# Mutating an antibody Fv against a putative Se/S carrier protein-like domain

A lone tryptophan sits in a helix at this binding site, with glutamines, prolines and leucines around it. It belongs to the target, a putative Se/S carrier protein-like domain-containing protein from Gammaproteobacteria.

Target sequence: MEEFLFLFHSTVGVVQTRKLLQASGVSFRVADIPRTLRGGCGLCIRLQCPPGTEQQWVLPGATQAIYRCEGEAFEQVAVYASSPG

Starting Fv: VH: EVQLLESGGGLVQPGGSLRLSCAASGFISDIDIMSWVRQAPGKGLEWVSSIFGIMDIIYYADSVKGRFTISRDNSKNTLYLQMNSLRAEDTAVYYCARHEAISSPGSYDFDVWGQGTTVTVSS VL: QAVLTQPASLSASPGASASLTCTLRSGIRVRHKRIYWYQQKPGSPPQYLLRYYSDSNKQQGSGVPSRFSGSKDASANAGILLISGLQSEDEADYYCMIAHGIIRVFGGGTKLTVL

However plausible they look, the structures and binding effects described here were computed, never measured. Residues are numbered sequentially along each chain, without an antibody scheme. Binder residues carry the prefix VH or VL, and all others are the target's. Each variant was built on and compared with the reference, meaning the best design so far.

1. The VL R31→S variant was predicted to bind less well than the starting reference. In CDR-L1, the arginine had formed a salt bridge with E75, despite lying near the positive R68. Serine is short and uncharged, so losing the bridge probably outweighed any relief from repulsion, although the variant could not be placed reliably.

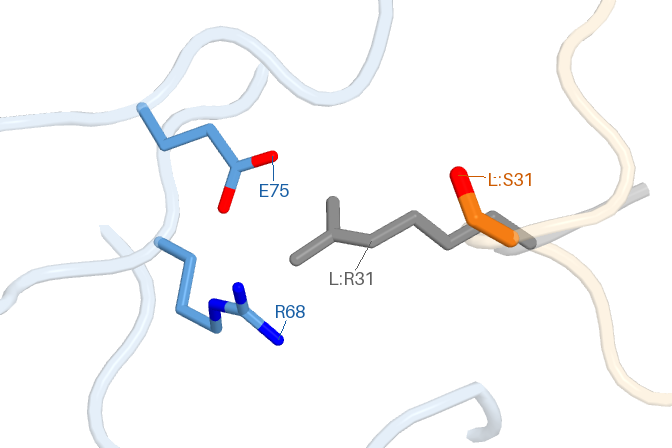
VL R31→S is shown near R68 and E75, with the old side chain gray, the new one orange and target residues blue. In every panel, a dashed line is a polar contact in that particular model; the text follows the consensus of the predictions, so the two can differ.

2. With VH I54→V and VL G101→H, the Fv ranked far below the reference in predicted binding. The CDR-H2 isoleucine had only grazed L20 and A23, as the CDR-L3 glycine had Q55 and V58. No dependable pose emerged. Histidine may have crowded a tight spot, but the pairing left each mutation's share unknown.

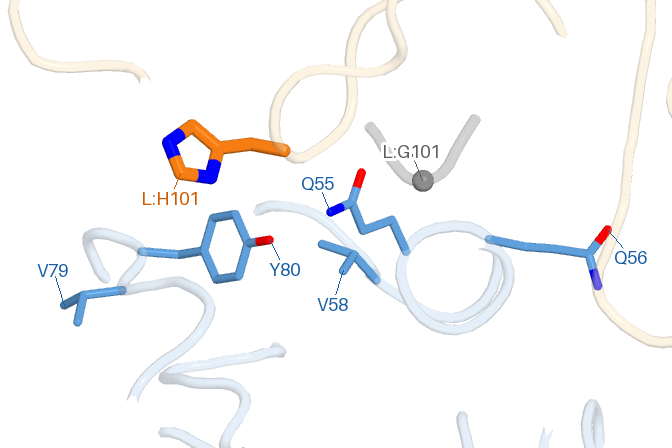
VL G101→H is overlaid on the reference pose, among Q55, Q56, V58 and Y80.

3. Following VH I102→H, modelled binding was reduced. This CDR-H3 isoleucine had rested against T53 while its backbone hydrogen-bonded to Q56. The new arrangement was uncertain, but a flat, polar ring plausibly fitted T53 less well than a branched hydrocarbon.

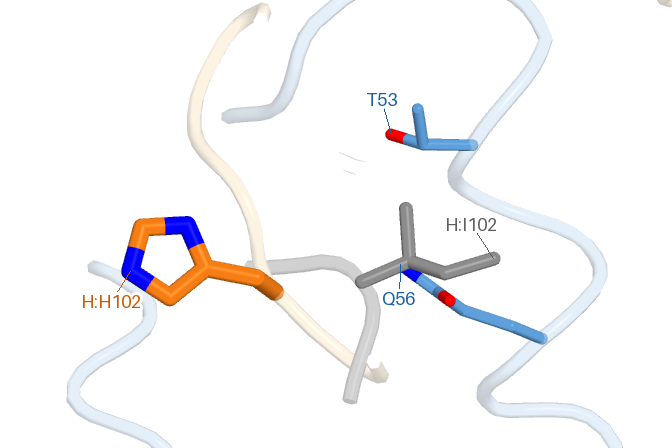
VH I102→H is shown with T53 and Q56.

4. As for VH I57→L, expected binding stayed about where it was, and the reference was kept. Both side chains packed against L59 from CDR-H2, suggesting that this hydrophobic contact tolerated a change in branching.

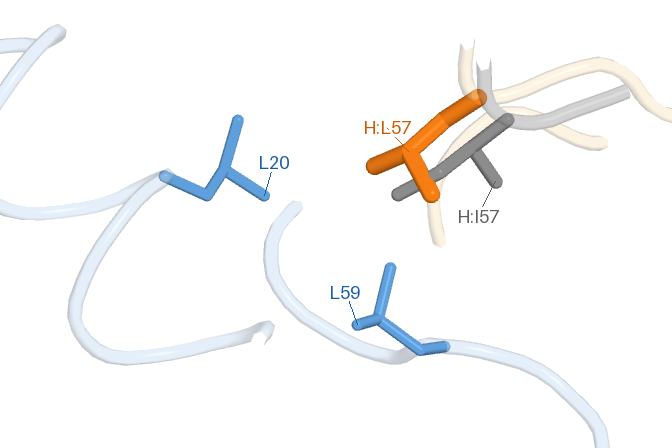
VH I57→L is shown beside L20 and L59.

5. The variant combining VH I31→V and VL Y53→T fell far short of the reference in computed binding. The CDR-H1 isoleucine had covered helical A23 and S24, and the CDR-L2 tyrosine had lain against P51 and G52. Shrinking both may have loosened two separate patches, though no trustworthy structure showed which mattered more.

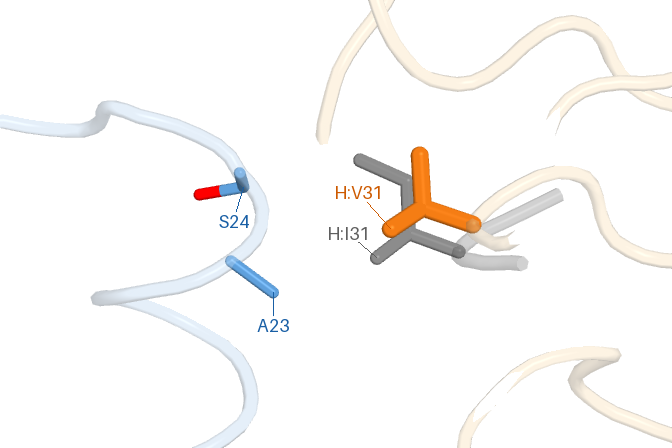
VH I31→V is superimposed on the reference pose, next to A23 and S24.

6. With VL G101→N, predicted affinity ranked far below the reference's, and the pose was unresolved. The glycine's faint contacts with Q55 and V58 did not explain so large a loss. Glycine takes little room and permits unusual backbone angles, and CDR-L3 may have needed either property.

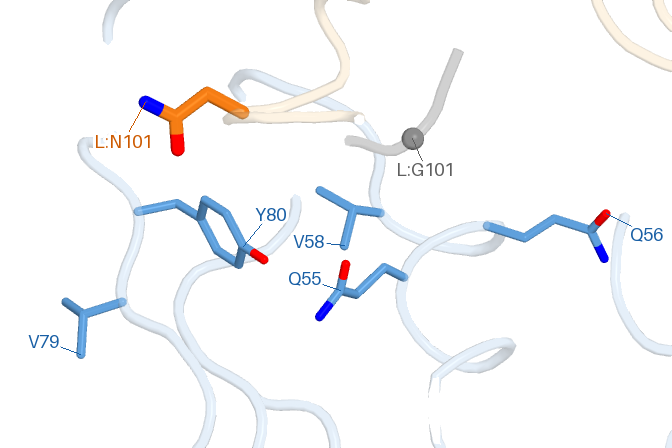
VL G101→N is laid onto the reference pose, near Q55, Q56, V58 and Y80.

7. After VL G101→F, computed binding was weaker, again without a reliable pose. Since a nonpolar ring and a polar amide both did worse than glycine beside Q55 and V58, space or backbone shape seemed a likelier constraint than polarity. The contacts did not reveal why the larger phenylalanine cost less.

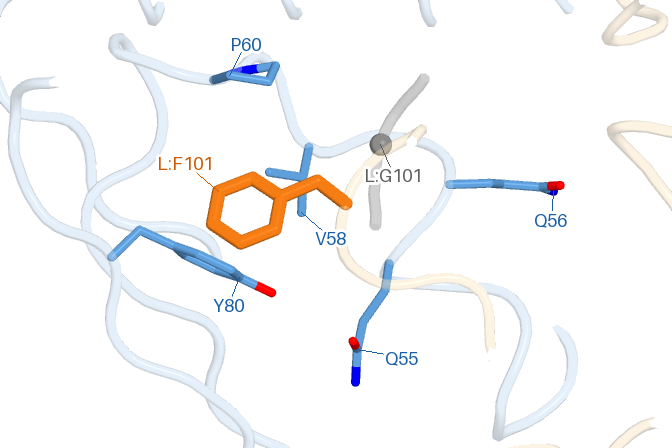
VL G101→F is shown among Q55, Q56, V58, P60 and Y80.

8. When it came to VH A101→V, predicted binding got better, and this variant became the reference. The CDR-H3 alanine had merely brushed Q56, whereas valine packed against the site's tryptophan, W57. Covering part of that broad ring with extra hydrocarbon probably helped. Elsewhere, VH I54 gained packing against A23.

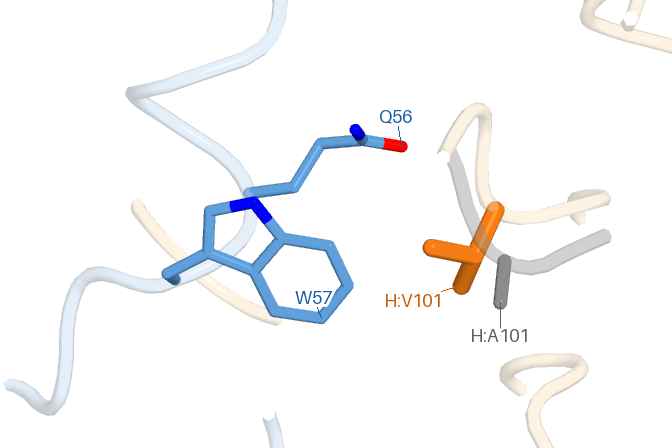
VH A101→V is shown with Q56 and W57.

9. The VH V101→L variant roughly matched the new reference in modelled binding, so valine stayed. Leucine kept the W57 contact and also reached Q56. Touching more of the target brought no evident benefit, perhaps because valine already supplied the useful packing.

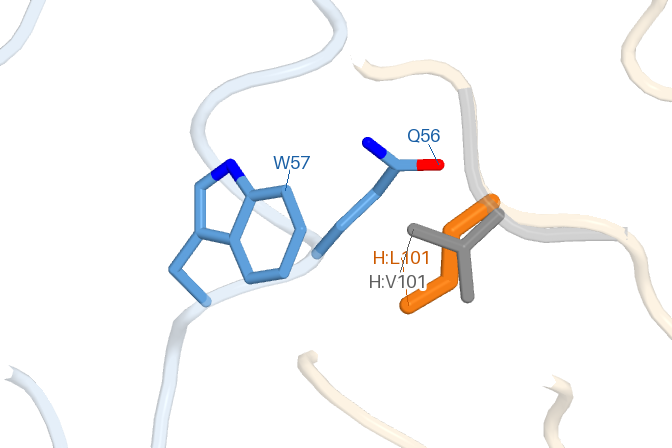
VH V101→L is shown beside Q56 and W57.

10. With VH I57→T, the Fv was expected to bind far more weakly than the reference, in which the isoleucine touched both L20 and L59. No convincing pose was found. Threonine is smaller and brings a hydroxyl to this greasy patch. Given that leucine had been tolerated, the position appeared to need hydrophobic bulk more than a particular branching.

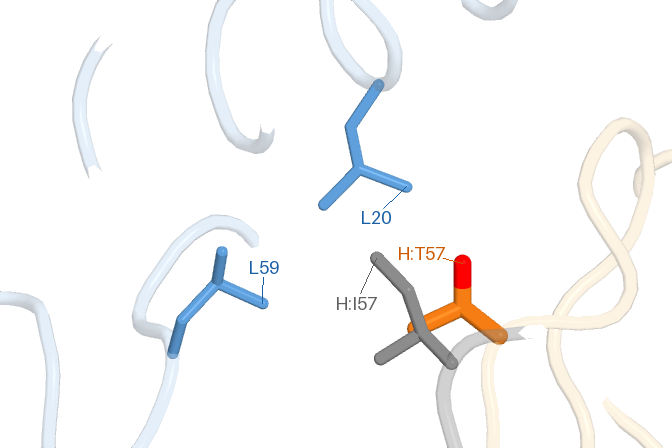
VH I57→T is overlaid on the reference pose, with L20 and L59.

11. Following VL R31→N, predicted binding dropped sharply, and the Fv's placement became uncertain. Like serine, asparagine can form hydrogen bonds but lacks the reach and charge for a salt bridge with E75. Both results suggested that arginine earned its place despite the nearby R68.

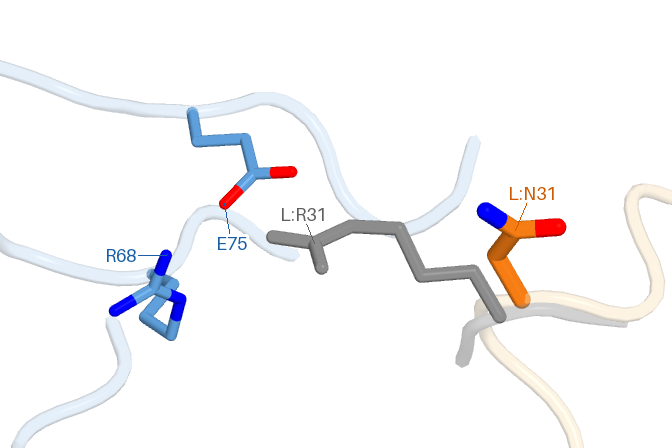
VL R31→N is superimposed on the reference pose, near R68 and E75.

12. In the case of VL H32→Y, computed binding hardly moved, and histidine was retained. The CDR-L1 histidine had packed against V77. Tyrosine preserved that contact, and both packed against and hydrogen-bonded to E75. The cost of stripping water from these polar groups may have cancelled the gain.

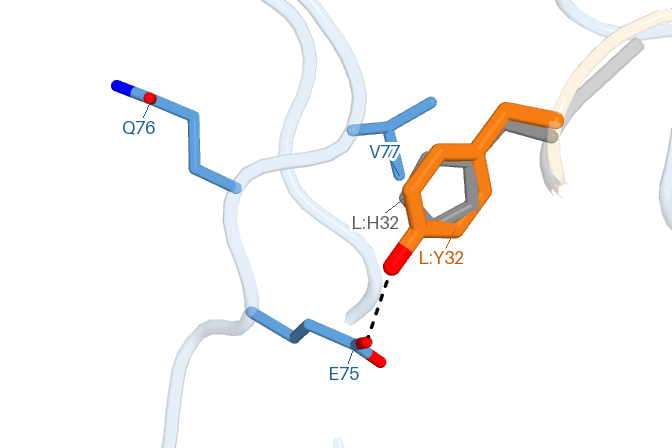
VL H32→Y is shown alongside E75, Q76 and V77.

13. The variant carrying VH Y59→R and VL Y53→T was predicted to underperform the reference by a wide margin. The VH tyrosine, in CDR-H2, had packed against P60 and hydrogen-bonded to its backbone, while the VL tyrosine had covered P51 and G52. Aromatic rings pair well with proline, so removing both plausibly hurt, though the resulting pose was unreliable. VL Y53→T also appeared in variant 5, but was never tested alone.

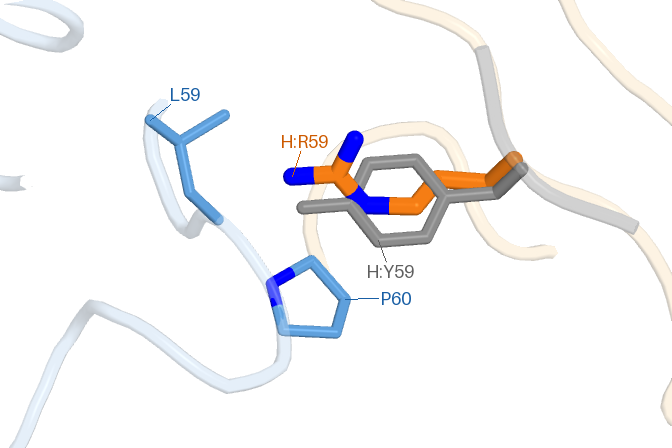
VH Y59→R is laid onto the reference pose, beside L59 and P60.

14. With VH F52→R, the Fv ranked above the reference in predicted binding and replaced it. The CDR-H2 phenylalanine had packed against L20. Arginine kept that contact and added a hydrogen bond to the Q56 backbone, so its long carbon stem and polar tip probably suited this mixed surface. Meanwhile, VL H32 gained packing against E75 and VL R34 against G52, while VH I31 lost its packing against A23.

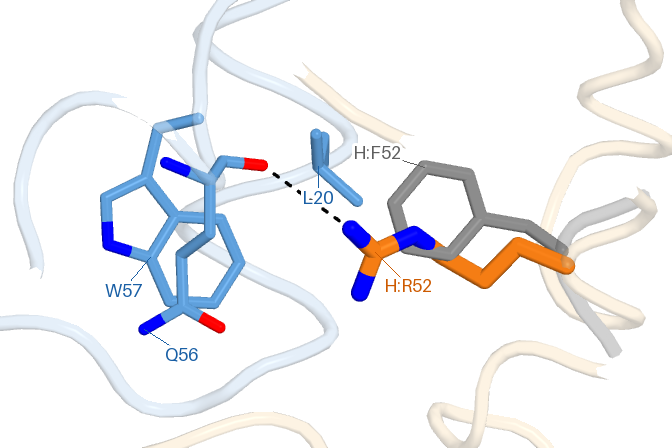
VH F52→R is shown with L20, Q56 and W57.

15. Following VH S103→L and VL K33→R, modelled binding was greatly enhanced, and both mutations entered the reference. The CDR-H3 serine had by then only skimmed S24, whereas leucine settled against W57. In CDR-L1, lysine had scarcely reached Y80, whereas arginine packed against Q55. VL R34 also traded its packing against G52 for a hydrogen bond to that residue's backbone. Fuller coverage of the tryptophan was a plausible contributor, but neither mutation could be credited separately.

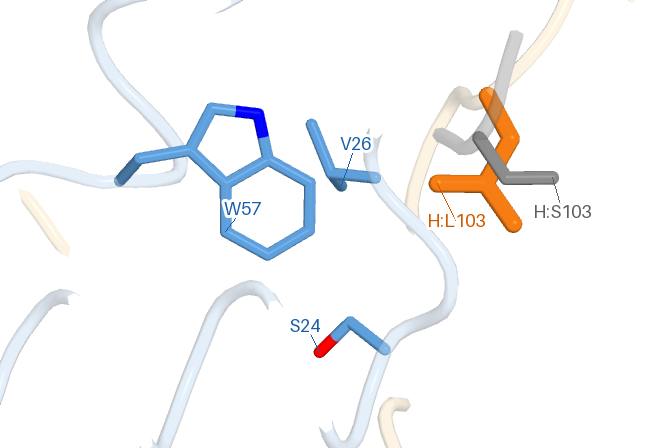
VH S103→L is shown among S24, V26 and W57.

16. As for VH I54→V with VH P105→E, expected binding remained about the same, and neither was carried forward. Valine still met A23 from CDR-H2, and glutamate took over the proline's contact with P50 from CDR-H3. The preserved packing may explain why the pair was tolerated.

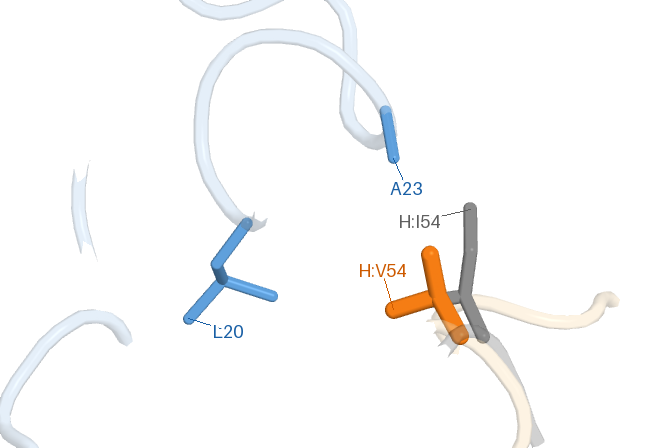
VH I54→V is shown next to L20 and A23.

The best design overall was variant 15, carrying VH F52→R, VH A101→V, VH S103→L and VL K33→R. It was predicted to bind far better than the starting Fv, and its interface was modelled with confidence.

Final Fv: VH: EVQLLESGGGLVQPGGSLRLSCAASGFISDIDIMSWVRQAPGKGLEWVSSIRGIMDIIYYADSVKGRFTISRDNSKNTLYLQMNSLRAEDTAVYYCARHEVILSPGSYDFDVWGQGTTVTVSS VL: QAVLTQPASLSASPGASASLTCTLRSGIRVRHRRIYWYQQKPGSPPQYLLRYYSDSNKQQGSGVPSRFSGSKDASANAGILLISGLQSEDEADYYCMIAHGIIRVFGGGTKLTVL

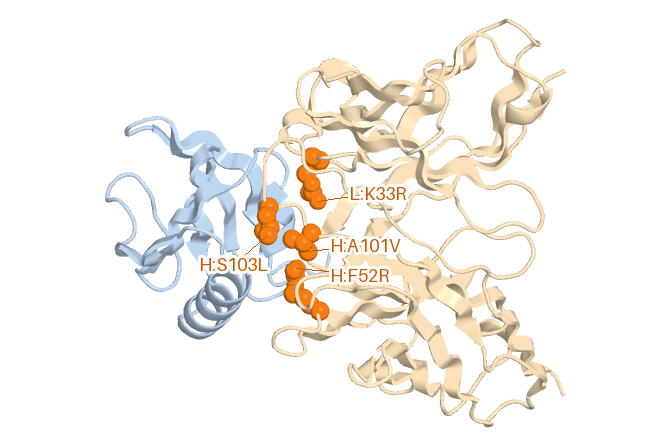
The whole final complex is shown with the target pale blue, the binder pale orange and the side chains that differ from the start as orange spheres.

Against this target, the predictions favored nonpolar side chains on the helical surfaces. That meant valine or leucine at VH 101 against W57, isoleucine at VH 102 against T53, and isoleucine or leucine at VH 57 by L59. Leucine at VH 103, also against W57, was favored jointly with arginine at VL 33 against Q55. Arginine suited VH 52, where it spanned L20 and the Q56 backbone, and VL 31, where it paired with E75. Glycine was preferred at VL 101, where its backbone hydrogen-bonded to that of Q55 in the final model. Tyrosines at VH 59 and VL 53 seemed worth keeping against P60 and P51, though that evidence came only from paired mutations.

The predictions disfavored adding a sizeable side chain at VL 101, putting a short neutral residue at VL 31, or introducing polar residues at VH 57 and VH 102.